# A nanobody against an IS200/IS605 family transposase

The target is an IS200/IS605 family transposase from an Omnitrophica bacterium.

Target sequence: MVGRNYHQIFNHFVWRTKESEPLLSDEIRERVHQAIWEKCKELGCPPIAIGSIEDHIHLLVEMKPSISPAELIKSVKGSSSHYISQDLITDRPFHWQSSYGVFSISKRIVPKTRDYVLNQRQHHSEGPVFQELERTE

Starting nanobody, numbered sequentially along the chain: EVKLVESGGGLVQPGGSLRLSCAASGSISRFYAIGWYRQTPGKQRDLVADILFFGLIDYGDSVKGRFTISRDNTKNTVYLQMNSLKPEDTAVYYCYGEDRDADEYWGQGTQVTVSS

Folding the sequences together gives this model.
Amino acid sequence: MVGRNYHQIFNHFVWRTKESEPLLSDEIRERVHQAIWEKCKELGCPPIAIGSIEDHIHLLVEMKPSISPAELIKSVKGSSSHYISQDLITDRPFHWQSSYGVFSISKRIVPKTRDYVLNQRQHHSEGPVFQELERTE
Amino acid sequence: EVKLVESGGGLVQPGGSLRLSCAASGSISRFYAIGWYRQTPGKQRDLVADILFFGLIDYGDSVKGRFTISRDNTKNTVYLQMNSLKPEDTAVYYCYGEDRDADEYWGQGTQVTVSS
Repeated sequence: MVGRNYHQIFNHFVWRTKESEPLLSDEIRERVHQAIWEKCKELGCPPIAIGSIEDHIHLLVEMKPSISPAELIKSVKGSSSHYISQDLITDRPFHWQSSYGVFSISKRIVPKTRDYVLNQRQHHSEGPVFQELERTE
Repeated sequence: EVKLVESGGGLVQPGGSLRLSCAASGSISRFYAIGWYRQTPGKQRDLVADILFFGLIDYGDSVKGRFTISRDNTKNTVYLQMNSLKPEDTAVYYCYGEDRDADEYWGQGTQVTVSS
């Protein structure tokens, strides 16, 4: 490959609360999103969009070339789980499901994916749930 | 490895219709985006239509309202219904897919010629 011009790597992550429990209430959702957003920036991976409903999160992010998708999601899940457990949901256990889904997407698709990620409640309430895209492994 | 094979191209008069089919050798649900591009000699391939995995459909401006893309996941096939065809729709039409790793898959192309 002639020279590496590909430092624009875009990943779409999907992950769920443990056993898909509906713990991401409207009351805490924005604070959870903000914590994840800030962690992505700390890791040098500019976040583009984040959105959720009660039991799962979508994150669209531009990856720093030196960090793997596995490293990013481990850091994001770890820090957000700690924050949620300490500050947001203190009266019951909170855990993320251990698996996650990840997609690498081309730059031309980013705007469409951003819109999809930002409008999760609308997409789930107005149309069929797209189980394949939302699968975690 | 999934292969994409187009069919349904041909010669048609202006105002006519054609239906293109793209058969995949495996599950089309693996594609983040799947659809159609077209190319005239000496020009870049242009988007005609695609379907994103979560159901969003996009059309090129010149075909909006005249062409309809659809898919049948049980047959692993994507269709392009082309109505009100014009001479400027003359091109080689390629089925196109982009998988979950952003790898591109292209069919061999099928010629559509709109001529009186």

All structures and outcomes here are computed predictions, and none comes from an experiment.

## The CDR loops around target F103 and Y116

The first candidate makes two changes to the binder, F54L and R100S. F54 in CDR2 rests against target Y116, while R100 in CDR3 lies on target F103 and forms a backbone hydrogen bond with S104. Predicted binding is weaker than for the starting design, which remains the reference (the best design so far). The candidate cannot be placed reliably, and either change could be responsible.

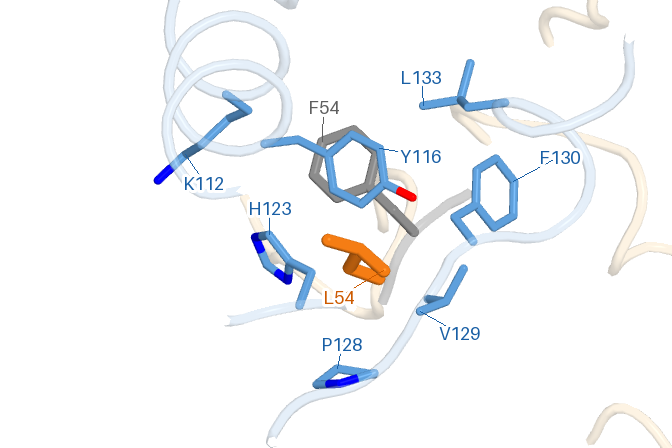
F54L near target Y116, V129 and L133, with the old side chain in gray, the new one in orange and target residues in blue. Throughout, dashed lines are the polar contacts of just the one model drawn; the text follows the consensus of the predictions, so the two can differ.

Next come S29L and F53I. S29 in CDR1 only grazes target E132, and F53 in CDR2 sits against target L133. Predicted binding is stronger, and both changes enter the reference. L29 stays marginal, but I53 meets target F103 and V129, and binder F54 gains target H12, H58 and F103. The smaller residue at 53 may let its neighbor settle in, though neither change is tested alone.

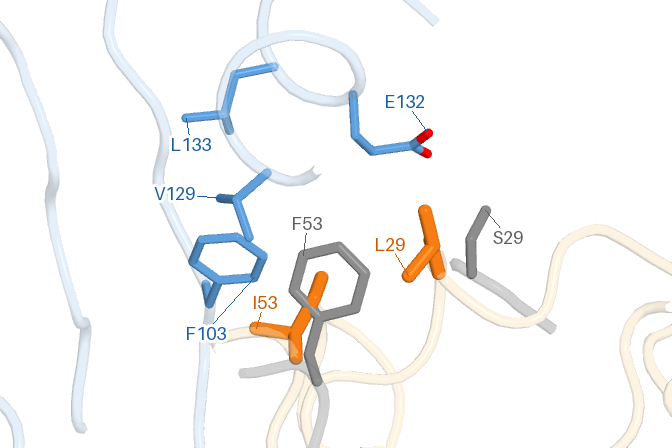
F53I and S29L with target F103, V129, E132 and L133.

S27A is paired with Y32W. S27 has no consistent partner, whereas Y32 hydrogen-bonds to target H12 and T113 and nestles among H12, F103, I105 and I109. The pair gives much weaker predicted binding. No dependable pose emerges, plausibly because tryptophan is bulkier and lacks tyrosine's hydroxyl, although S27A may contribute.

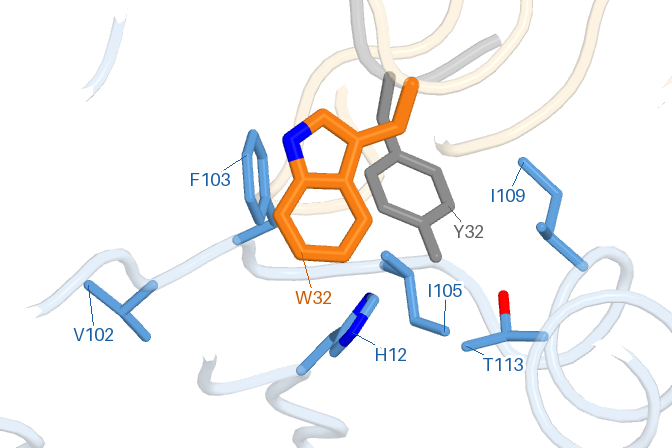
Y32W, overlaid on the reference pose, with target H12, F103, I109 and T113.

## CDR2 at target K112 and H58

D50N replaces an aspartate that forms a salt bridge with target K112. Binding is predicted to be far weaker, and the nanobody's placement becomes uncertain. Asparagine has nearly the same shape but no charge, which suggests that the attraction to this lysine matters.

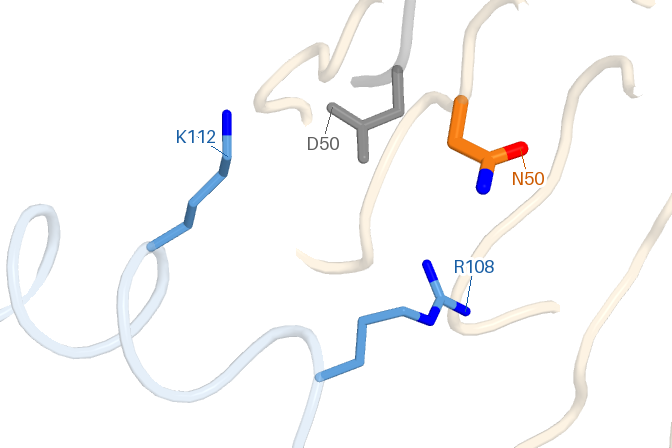
D50N beside target R108 and K112.

F54R changes the ring that contacts target H12, H58, F103, Y116 and V129. Predicted binding is much weaker, with no well-defined complex. This largely aromatic and nonpolar pocket probably offers little compensation for burying a charged group.

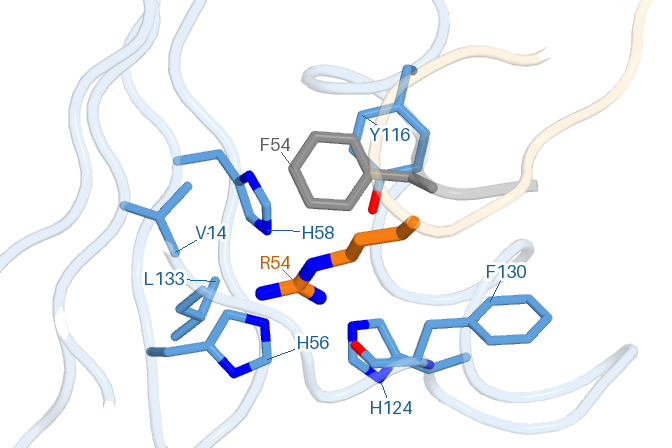
F54R among target V14, H58, Y116 and L133.

## The target segment from F103 to I109

A102G removes a methyl group in CDR3 that touches target I105, on a residue whose backbone pairs with target S104. The result is weaker predicted binding. Glycine keeps the hydrogen bond but loses the I105 contact, so reduced packing and a more flexible backbone are likely costs.

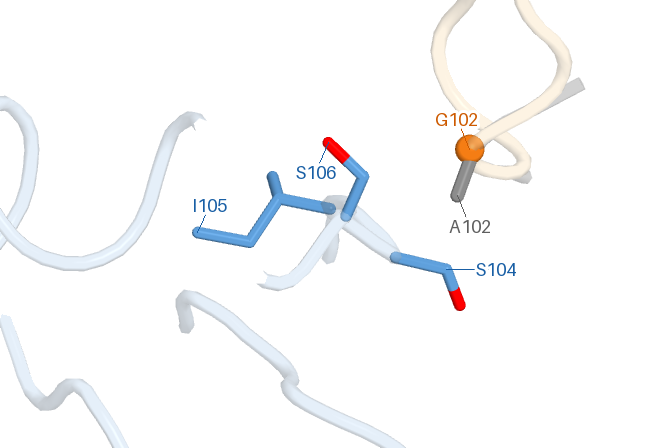
A102G alongside target S104, I105 and S106.

Another candidate combines Y32A and L52N. Y32 bonds to target H12 and T113 while covering F103, I105 and I109, and L52 leans on target K112. Predicted binding comes out far weaker, without a trustworthy pose. Alanine discards the ring and hydroxyl, and asparagine makes a nonpolar contact polar, so both could hurt.

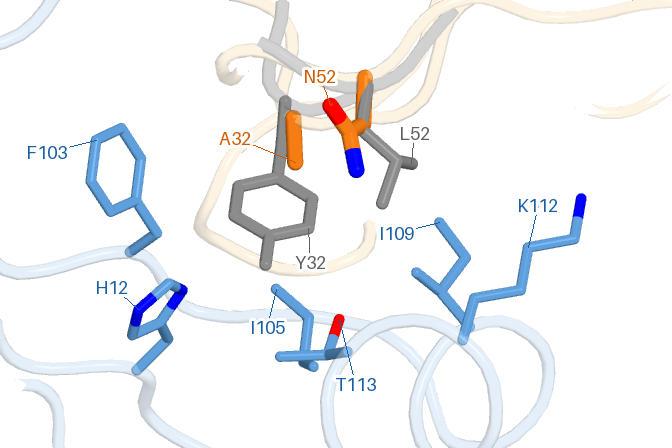
Y32A and L52N, overlaid on the reference pose, with target H12, F103, K112 and T113.

Y32R and A33V alter the same tyrosine and the adjacent alanine, which just brushes target I109. Together they make predicted binding much weaker. There is no reliable structure to interpret. Arginine may be a poor substitute for a ring among nonpolar side chains, but this candidate cannot separate the two changes.

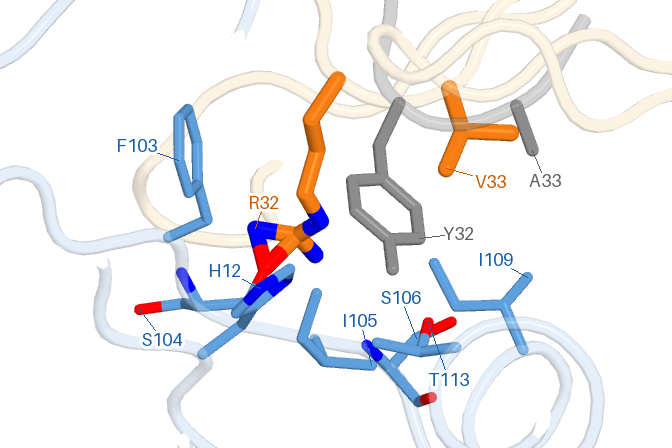
Y32R and A33V near target H12, F103, I105 and I109.

Y32L alone puts an aliphatic side chain where the tyrosine meets target H12, F103, I105, I109 and T113. Predicted binding is again far weaker, and the pose is unresolved. Hydrophobicity alone appears insufficient, as leucine supplies neither the flat ring nor the hydrogen-bonding hydroxyl.

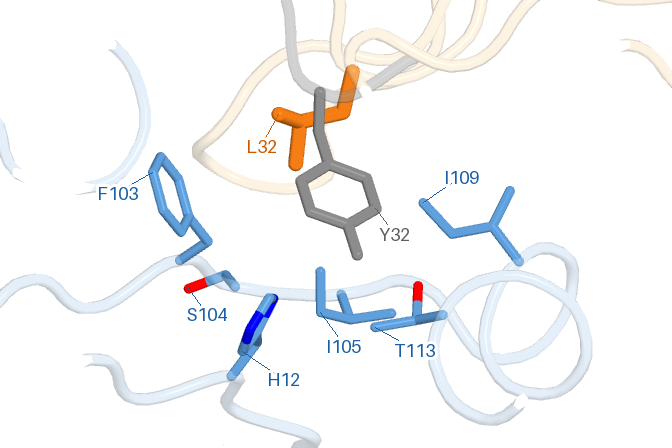
Y32L with target H12, F103, I105 and T113.

## The rim from target Y116 to L133

L56P changes a CDR2 leucine that skims target K112, Y116 and H123. This candidate has stronger predicted binding and becomes the reference. P56 sits against target Y116, binder L52 gains target I109 and binder I53 gains target L133, while binder E98 loses its bond to the backbone of target S106. Proline may hold the loop in a shape that fits this surface.

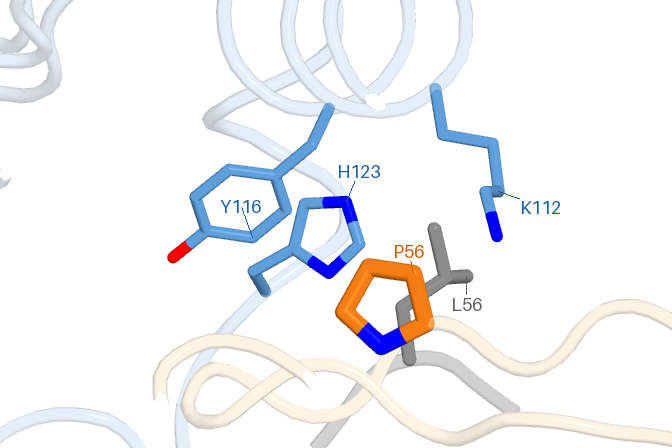
L56P next to target K112, Y116 and H123.

I53R comes with D101M. I53 contacts target V129 and L133, and D101 hardly reaches target S104. Predicted binding is weaker. R53 lies on target F103 instead, and M101 remains peripheral. Binder E98 regains its backbone contact, but F54 loses target H58 and R100 loses a hydrogen bond to the backbone of target L133. A long, charged residue at 53 may unsettle the nonpolar cluster, though D101M cannot be excluded.

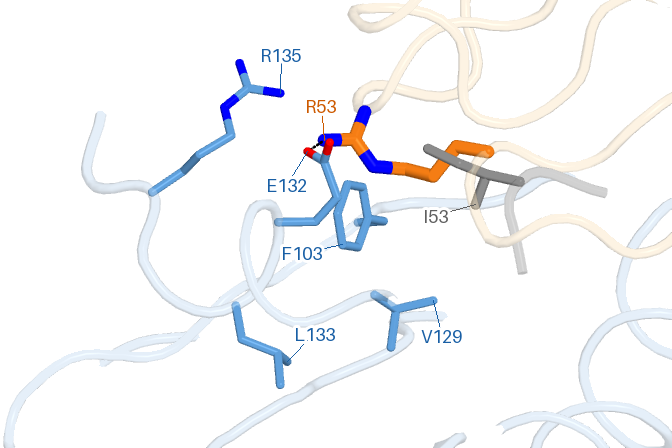
I53R with target F103, V129, L133 and R135.

I53P and A102L replace the isoleucine on target V129 and L133 and the alanine beside target S104 and I105. Much weaker binding is predicted, with no convincing placement. Proline could distort CDR2 at this position, or leucine could crowd the backbone pairing in CDR3.

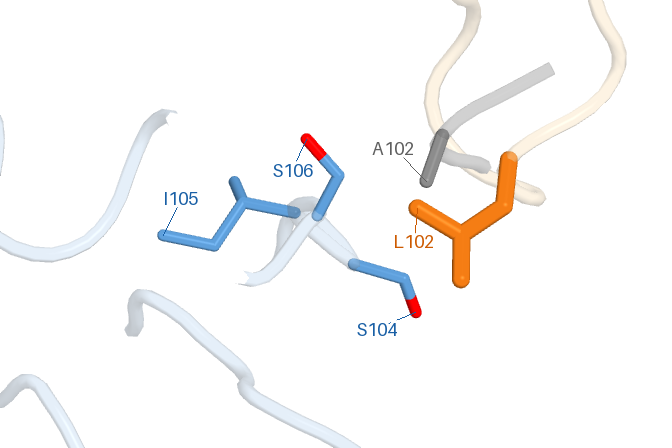
A102L beside target S104, I105 and S106.

L29Y enlarges a residue in glancing contact with target E132 and L133. Predicted binding is essentially unchanged, so the reference keeps leucine. Y29 reaches target V129 and E132, and CDR2 adds packing, but binder I53 and R100 lose their contacts with target L133. The gains and losses may cancel.

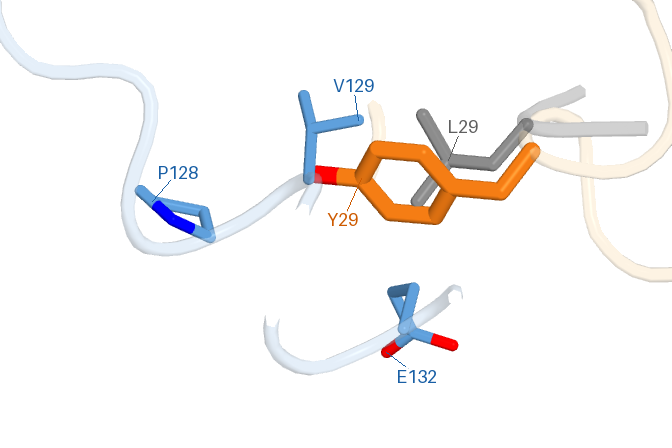
L29Y near target P128, V129 and E132.

I53H and D58N change the residue on target V129 and L133 and an aspartate lying against target K112. Predicted binding is far weaker. H53 shifts to target F103 and bonds to the L133 backbone, while N58 still touches target K112. Binder D50 loses a salt bridge to target R108, and binder L52 loses target I109. Added polarity at 53 and reduced negative charge at 58 are both plausible causes.

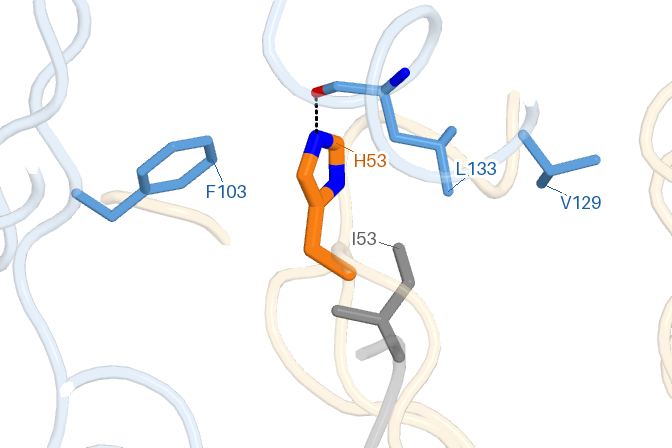
I53H with target F103, V129 and L133.

## The target helix from R108 to Y116

A33V now appears alone, at an alanine that scarcely contacts target R108 and I109. Predicted binding is stronger, and valine joins the reference. V33 fits against target I109, and binder F54 gains target L133. Filling a small gap seems to outweigh the contacts that binder D50, L52 and R100 lose with target R108, I109 and L133, respectively. This also points to Y32R as the likely problem in the earlier pairing.

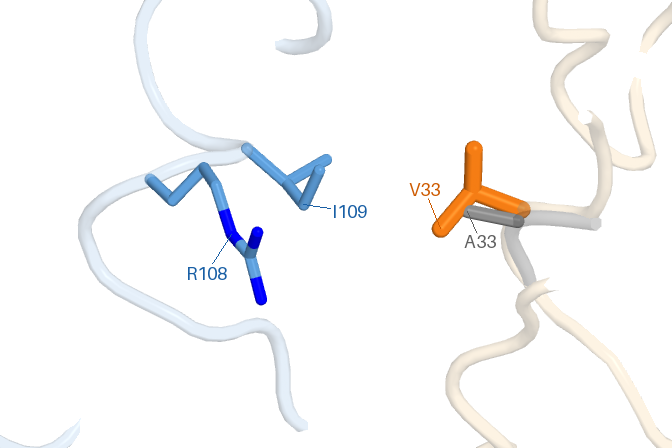
A33V facing target R108 and I109.

F54S is combined with P56L. F54 occupies the pocket of target H12, H58, F103, Y116 and L133, and P56 rests on target Y116. The candidate shows much weaker predicted binding. S54 retains only target Y116, and L56 makes just light contact. New contacts with target E132 apparently cannot make up for emptying the pocket and undoing the proline.

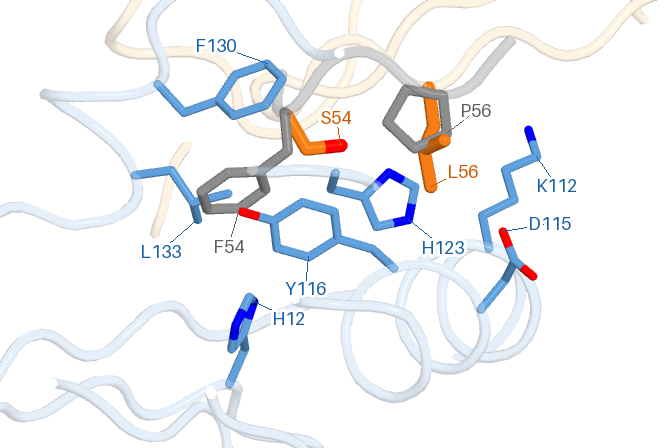
F54S and P56L near target H12, K112, Y116 and L133.

L52F puts a ring in place of the leucine against target K112. Predicted binding becomes far weaker. F52 keeps that contact and adds target T113, so the contacts do not explain the result. Crowding against the helix is one possibility.

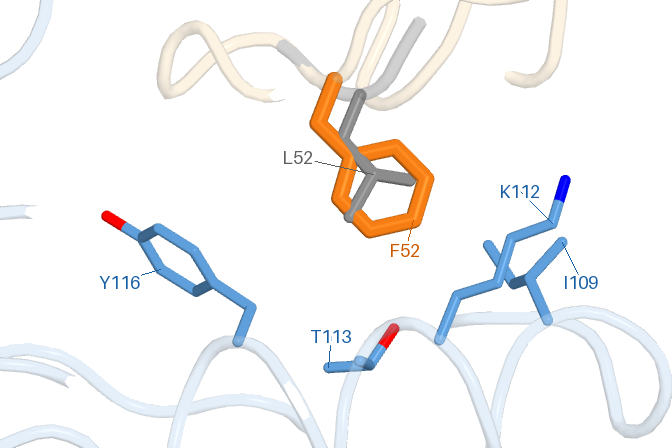
L52F along target I109, K112, T113 and Y116.

F54Y and P56R change the phenylalanine in the pocket around target H58 and the proline on target Y116. Binding is predicted to be much weaker. Yet Y54 adds target V14 and V129, and R56 lies on target K112 and Y116 with a salt bridge to D115, while binder D58 loses its packing on target K112. A buried hydroxyl or a less rigid loop might cost more than these extra contacts return.

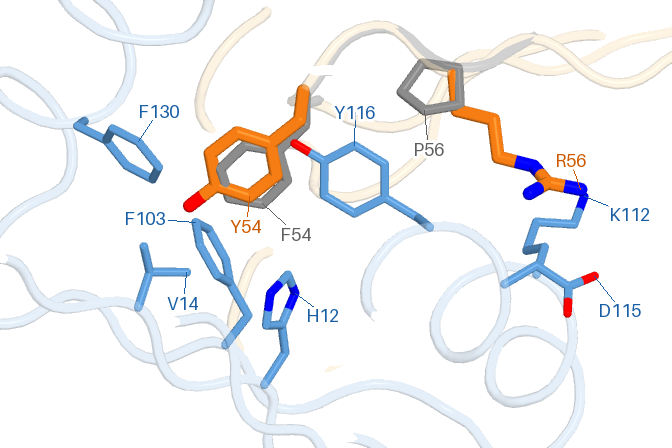
F54Y and P56R with target H12, V14, D115 and Y116.

## The whole interface

The best design carries S29L, A33V, F53I and L56P, and its predicted binding is much stronger than that of the starting design, with a confidently modelled interface.

Final nanobody: EVKLVESGGGLVQPGGSLRLSCAASGSILRFYVIGWYRQTPGKQRDLVADILIFGPIDYGDSVKGRFTISRDNTKNTVYLQMNSLKPEDTAVYYCYGEDRDADEYWGQGTQVTVSS

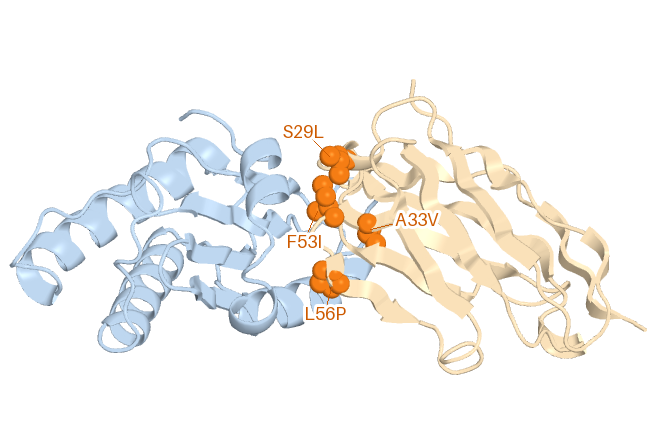
The final complex, with the target in pale blue, the binder in pale orange and side chains that differ from the start as orange spheres.

The predictions favor two aromatic anchors on the binder. Tyrosine at 32 combines nonpolar packing with hydrogen bonds to target H12 and T113, and phenylalanine at 54 fills the pocket lined by target H12, H58, F103, Y116 and L133. Around them, modestly sized nonpolar residues do best: valine at 33, leucine at 52, isoleucine at 53 and proline at 56. Position 29 accepts leucine or tyrosine about equally.

The target's basic helix is matched by acidic partners, with binder D50 and D58 at target K112 and binder E98 at target R108, which also bonds to binder Y37 and Y96. In CDR3, R100 and A102 pair with the backbone of target S104, and the alanine's methyl covers target I105.

The predictions argue against replacing binder Y32, neutralizing D50, placing a charge at 54, enlarging 52 to phenylalanine or trimming 102 to glycine. Polar residues at 53 and 54 also look unfavorable, although that evidence comes mostly from paired changes.